The surface our binder covers is a largely hydrophobic stretch of helices and loops, edged with acidic side chains, on an archaeal cobalamin-binding protein. The binder is a 93-residue minibinder with three helices. Every structure and binding effect here comes from computation, with nothing measured.

Here is the target: MSLEKEELLKKLKEAAINGEADEVIKLSRKVIEAGINPLEAVEKALIAGVIELGDKWINGEAFIVDLIAAAEAMKAGLSILKGEITKRGGSIKYRGRIVIGTVEGDIHDIGKSIVASLLEAAGFEVIDLGVDVSAQKFIEAIKQYNPDVVGMSALMTTTMLKQREIIEAIKQANLRDKVKIIVGGAPTTEEWAKSIGADGWAPDATSAVELVKRLLK

And here is the starting binder: QSDEEVERAAERLERLREEIKEVKKSKGSKEERIKKVKRLRDLAYDFEYDLEEEIEEVEDEDEEEADILIALFFWIFILLMILKEKLRRVRAQ

The predicted pose of the binder on its target:
């Protein structure tokens, strides 16, 4: 990493830590103009900055209002860098392709959307099917996008049973061996994931990112 | 009334911060320290679940409040990352 690149990424990280959304926007555009890999900028500046601020907050060196401002600044910077990633499509090599959705009968979206954002920040291409996603729609997405991983979220005990049904439908469609399957959501357990034949269990969003990285090493 | 939900979420997040700070200072057997970290992780999971339900109740009615709650929800993920690293370190001792 060149000295100029290191300095620009350091300034972007500092602006994100300080919740300076306008400066984050400006520096994110400079990252693009400098030809810096936007995925690298997300990971080394935006995400790294948020983690550093979290440590400061735990040590009593930051307050909740600082955390809110930093989250907003990170969101603004991520939006700009994701736009460039999209424009470059074929010239940026993603670490893998993930299809995610909240299972049929369940409309909880917030945790899944954050998982999607963190996966994108980590360099994965994410196809988010939304909520209330049927087995047929998961199967269609596997055929259309050829993902490496399929993630299924359920936040109710009644809808987590759909995770089993969807895995069985994928199996019946002769697609089970083509993808890794992960499951999550508050009522799920590791024992549940194993019992339905998932490849992994992620009890929360950061576990999901770590799990995907491990499965695709 | 809408500010009350943000204040409750912020207070709950601050309580988790205080407990993490206490665990960092505490001494005790490896087993006792692991139990404390696991308890905090479980509280963070409960908070994550509760907060998502709150966000979904308000998001169509008050987008500004929902955005603030989503920002706090994001910080639970960062907290869980920190707790998982702490658990790893205690287990390696």
């Amino acid at each position: 990493m060149s000295l100029e690149k290191e300095e620009l990424l350091k300034k972007l990280k500092e602006a994100a830590i300080n919740g300076e959304a306008d400066e984050v926007i400006k520096l994110s555009r400079k990252v693009i103009e400098a030809g810096i890999n936007p995925l690298e900028a997300v990971e080394k500046a935006l995400i790294a900055g948020v983690i550093e601020l979290g440590d400061k907050w735990i040590n009593g060196e930051a307050f909740i209002v600082d955390l809110i401002a930093a989250a907003e600044a990170m969101k603004a910077g991520l939006s700009i860098l994701k736009g460039e990633i999209t424009k470059r499509g074929g010239s940026i090599k993603y670490r893998g392709r993930i299809v995610i959705g909240t299972v049929e009968g369940d409309i909880h979206d917030i945790g899944k959307s954050i998982v999607a954002s963190l996966l994108e920040a980590a360099g994965f291409e994410v196809i988010d099917l939304g909520v209330d996603v049927s087995a047929q729609k998961f199967i269609e997405a596997i055929k259309q996008y050829n993902p490496d991983v399929v993630g299924m979220s359920a936040l109710m005990t009644t809808t987590m049973l759909k995770q089993r049904e969807i895995i069985e439908a994928i199996k019946q469609a002769n697609l089970r061996d083509k993808v890794k399957i992960i499951v999550g959501g508050a009522p799920t357990t590791e024992e549940w994931a194993k019992s339905i034949g998932a490849d992994g269990w992620a009890p929360d969003a950061t576990s999901a990112v770590e799990l995907v990285k491990r499965l695709l090493k | 009334q809408s500010d009350e939900e943000v204040e409750r979420a912020a207070e709950r997040l601050e309580r988790l911060r205080e407990e993490i700070k206490e665990v960092k200072k505490s001494k005790g057997s490896k087993e006792e320290r692991i139990k404390k970290v696991k308890r905090l992780r479980d509280l963070a999971y409960d908070f994550e679940y509760d907060l998502e339900e709150e966000i979904e109740e308000v998001e169509d009615e008050d987008e500004e409040e929902a955005d603030i709650l989503i920002a706090l929800f994001f910080w639970i993920f960062i907290l869980l990352m920190i707790l998982k690293e702490k658990l790893r370190r205690v287990r390696a001792q």

Substitutions always refer to the binder, and each design is built from, and compared with, the best design so far.

We begin with Y45A and E48K in helix 2. Y45 lies against target P203 and D204, hydrogen bonding to the latter, while E48 only grazes P203. The pair is predicted to be severely damaging. No reliable bound arrangement emerges, and we cannot separate the lost ring from the reversed charge.

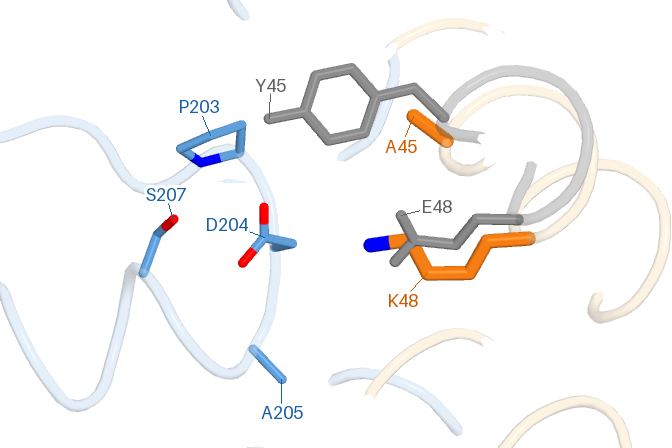
Y45A and E48K near target P203 and D204, with old side chains gray, new ones orange and target residues blue. Dashes in these pictures mark polar contacts in a single prediction; a bond that most other predictions lack is treated as absent in the text.

Next come K21H and K24R in helix 1, with M81F and I82F in helix 3. K21 skims target I58 and N59, K24 and I82 touch I58, and M81 meets I51 and T206. The modelled interface improves, and we keep all four. H21 hydrogen bonds to the target's I58 backbone, and R24 adds a salt bridge to D55 and a hydrogen bond to N59. F81 retains I51, while F82 spreads across I51, G54, D55 and I58. A flat ring plausibly suits the space over a glycine, though the credit belongs to the group.

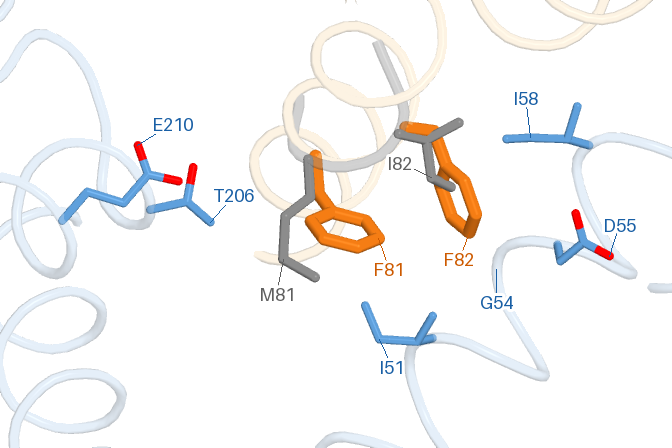
I82F and M81F beside target I51, G54, D55, I58 and T206.

Now take E14P, at a helix 1 position that just brushes target W57. Predicted affinity decreases sharply. The complex cannot be modelled with confidence, probably because proline, lacking a backbone hydrogen to donate, disrupts the helix.

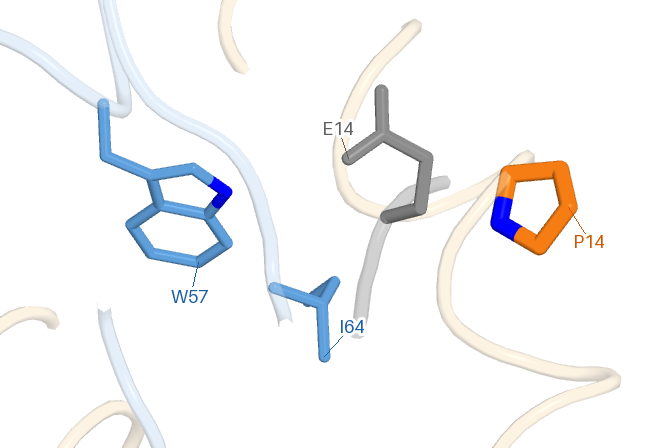
E14P near target W57 and I64, with the variant laid onto the earlier pose.

Y45E replaces a tyrosine that by now only grazes target P203. This design scores below the best so far. The glutamate touches target A186, and binder F74 loses target M74. A charge may be poorly accommodated beside that small nonpolar residue.

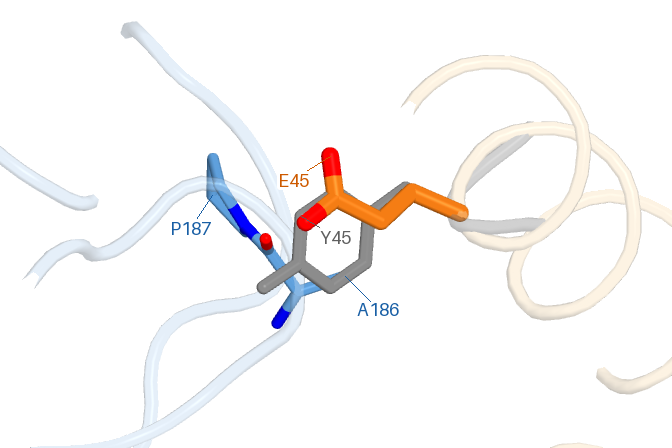
Y45E near target A186 and P187, with the old binder laid onto the new pose.

Consider R17H, E52W, F73P and L79F together. R17 and L79 rest on target W57 and I58, with R17 also bonding to the I58 backbone. E52 engages the target's H108–I110 loop, and F73 contacts I110 and I114. The combination is computed to be highly unfavorable. It has no dependable placement; a proline within helix 3 and the removal of hydrogen-bonding side chains are both suspects.

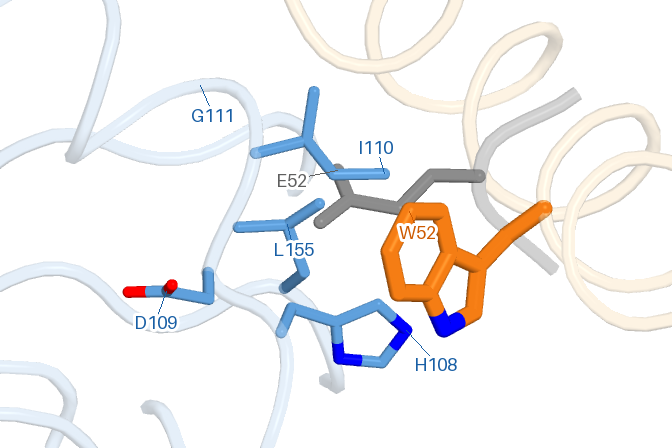
E52W by target H108, D109 and I110, with the variant laid onto the earlier pose.

We turn to A71I and I78V in helix 3, where the alanine touches target I68 and the isoleucine touches target V50. Predicted affinity increases, so both are carried forward. Binder I71 reaches target I68, A71 and E72, V78 still meets V50, and binder W75 gains target W57. The larger side chain at 71 may fill spare room, although neither substitution is tried alone.

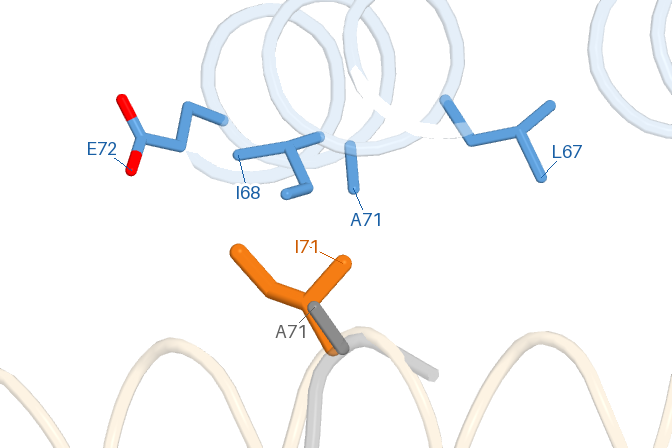
A71I beside target L67, I68, A71 and E72.

Here is Y45A by itself, removing a ring that leans on target P203. It is predicted to be strongly advantageous, and joins the best design so far. A45 and binder E48 now sit against target A186, binder Y49 gains target H108, and binder K84 gains target P203. A small side chain seems to let helix 2 settle closer. That casts suspicion on E48K in the opening design, although the surrounding sequence has changed too.

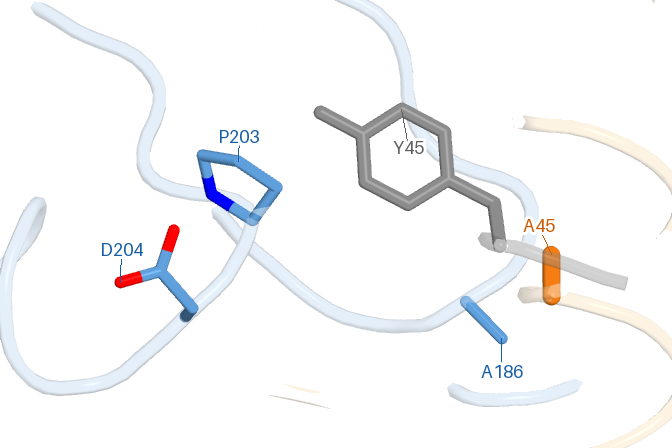
Y45A with target A186, P203 and D204.

Our next pair is R41F and F74L. R41, in helix 2, lightly touches target T189 and W201; F74, in helix 3, lies on target V50. The modelled interface deteriorates markedly. F41 merely skims target A186 and P187, L74 finds no lasting partner, and binder A45 and E48 lose A186. Leucine may be too short here, or the new ring may unsettle helix 2.

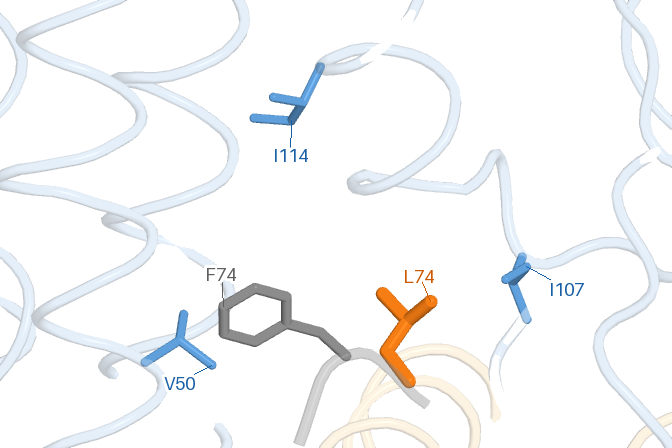
F74L near target V50, I107 and I114.

Now we combine E48A, E52A, F81Y and F82H. E48 touches target A186, and E52 hydrogen bonds to the backbone of target D109 and I110. F81 meets target I51 and T206, and F82 covers the patch from I51 to I58. The result scores far below the best so far. A52 cannot make those bonds, A48 hardly reaches the target, and Y81 loses T206. H82 gains backbone hydrogen bonds, which apparently do not compensate.

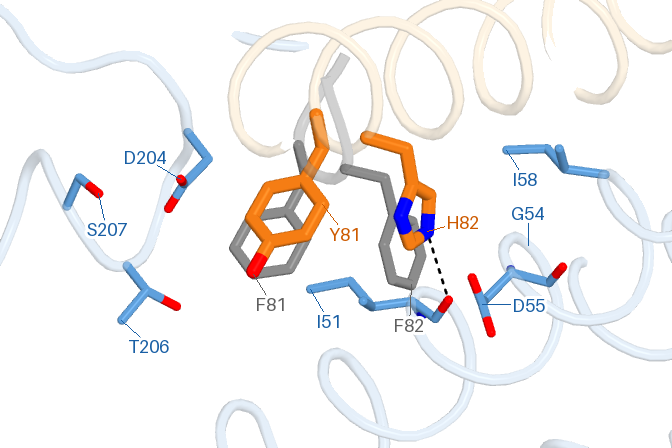
F82H and F81Y near target I51, D55, I58 and T206.

The following design carries R24F, I68Y, I71N and F82Q. R24 bonds to target D55 and N59, binder I68 grazes target I68, I71 lies across target I68, A71 and E72, and F82 covers its usual patch. Predicted affinity decreases steeply. F24 keeps only target I58, while Y68 rests on target I68. N71 hydrogen bonds to target E72 and K75, and Q82 to D55 and the I51 backbone. Such bonds compete with water, so they may not repay the lost salt bridge and nonpolar burial.

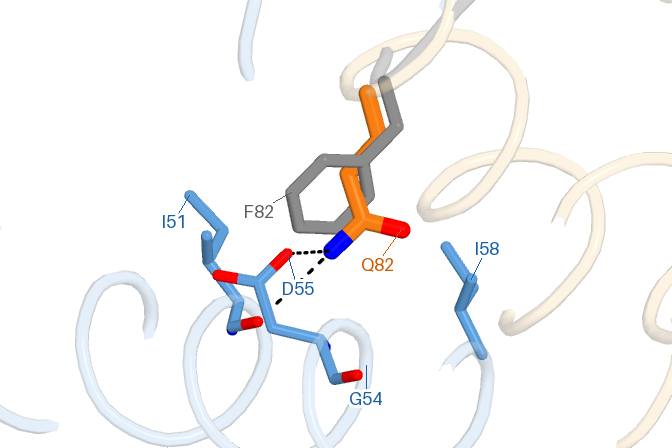
F82Q beside target I51, G54, D55 and I58.

With E48M and L72K, we alter a glutamate touching target A186 and a helix 3 leucine that brushes target I64. These are computed to be very unfavorable. No trustworthy complex is obtained, and the modest original contacts do not explain why.

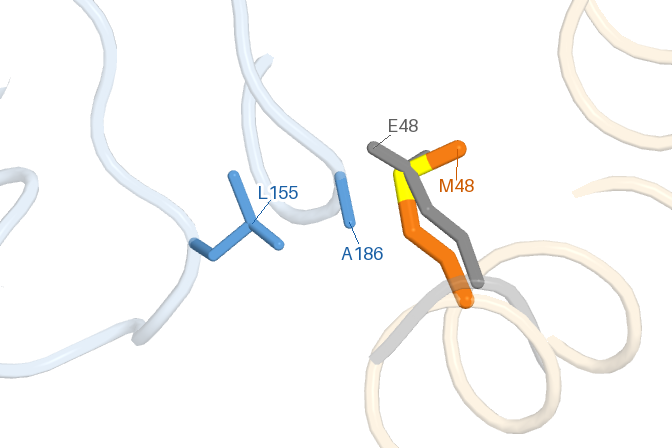
E48M near target L155 and A186, with the variant laid onto the earlier pose.

Then we have R41L, E48I, F82Q and R91K. R41 skims target T189 and W201, E48 meets A186, F82 spans I51 to I58, and R91, late in helix 3, forms salt bridges with target E190 and E191. The modelled interface deteriorates badly. L41, I48 and K91 hold no persistent contacts, and Q82 retains only target I58. Lysine preserves the charge, but perhaps lacks the reach and forked geometry of arginine.

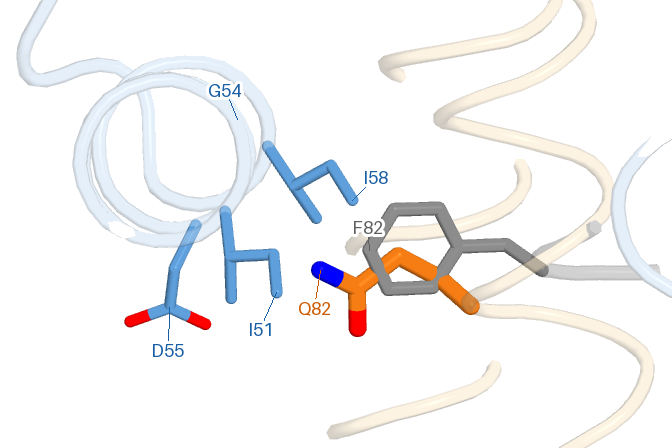
F82Q with target I51, G54, D55 and I58.

Look now at I20T, E52A, F82H and R91E. I20, in helix 1, shares target I58 with F82; E52 holds the target's loop backbone, and R91 pairs with its glutamates. This set is predicted to be heavily damaging. T20 and H82 stay in contact, but A52 gives up the backbone bonds and E91 disengages. Facing acid with acid is a likely contributor.

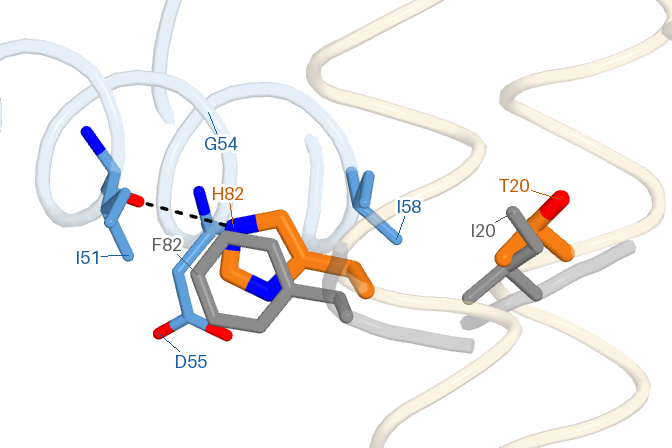
F82H and I20T near target I51, G54, D55 and I58.

Another design makes R17F, A45V, V78Y and F81Y. R17 engages target W57 and I58, A45 sits on A186, V78 grazes V50 and G54, and F81 contacts I51 and T206. It scores well below the best so far, a large drop. Its binding position is uncertain; crowding at 45 or 78, or the loss of R17's hydrogen bond, could be responsible.

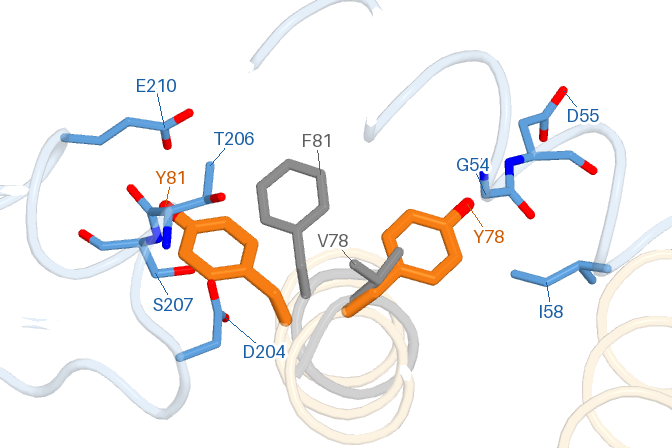
F81Y and V78Y near target G54, I58 and T206, with the variant laid onto the earlier pose.

A45L and F77Y enlarge the alanine on target A186 and a helix 3 ring lying against target G111, I114, D204 and A205. Predicted affinity decreases greatly. L45 still touches A186, but Y77 loses D204 and A205, and binder R91 loses its bridge to target E191. The added bulk may push the partners apart.

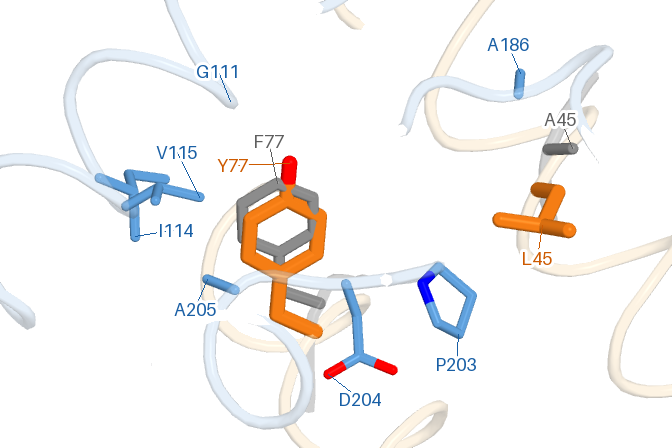
F77Y and A45L near target G111, I114, A186, D204 and A205.

Take E52D, L72V, L79M and F82Q. E52 bonds to the target's D109 and I110 backbone, L72 skims I64, L79 rests on W57 and I58, and F82 spans I51 to I58. The combination is computed to be deeply unfavorable. No convincing arrangement is found. Aspartate may fall short of the loop, and glutamine offers less nonpolar surface, but neither effect is isolated.

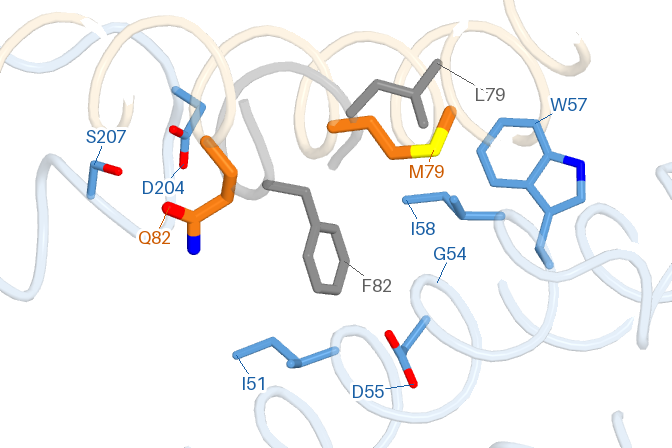
F82Q and L79M near target I51, W57 and I58, with the variant laid onto the earlier pose.

The best design overall therefore carries K21H, K24R, Y45A, A71I, I78V, M81F and I82F. It scores far above the start, with a confidently predicted interface.

Its sequence is: QSDEEVERAAERLERLREEIHEVRKSKGSKEERIKKVKRLRDLAADFEYDLEEEIEEVEDEDEEEADILIILFFWIFVLLFFLKEKLRRVRAQ

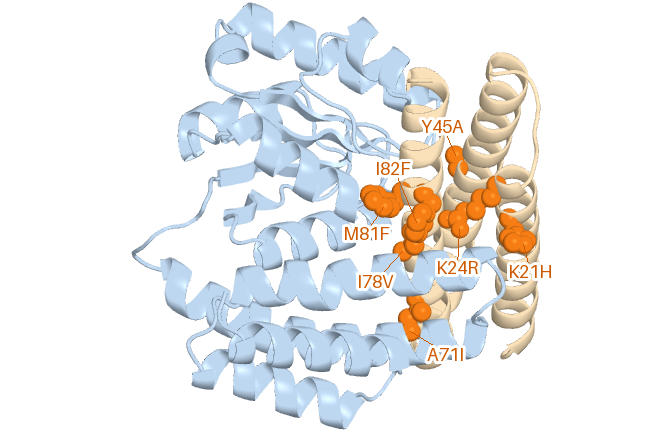
The whole final complex, with the target pale blue, the binder pale orange and side chains that differ from the start as orange spheres.

So what does this target want? The predictions favor a hydrophobic face on binder helix 3: F73 and F77 against target G111 and I114, F74 and W75 around V50, L79 on W57 and I58, F81 and F82 around I51, and isoleucine at 71 against target I68. At binder position 45 they favor alanine, small and uncharged against target A186, the one gain traced to a single substitution.

Around that core, they favor polar side chains with specific partners: binder R17 and H21 for the target's I58 backbone, R24 for D55 and N59, E52 for the D109 and I110 backbone, and R91 for E190 and E191. They argue against helical prolines, bulk or charge at 45, polar replacements for F82, and shortening E52 or replacing E48. Most of those warnings come from combined substitutions, so they are less certain for any one position.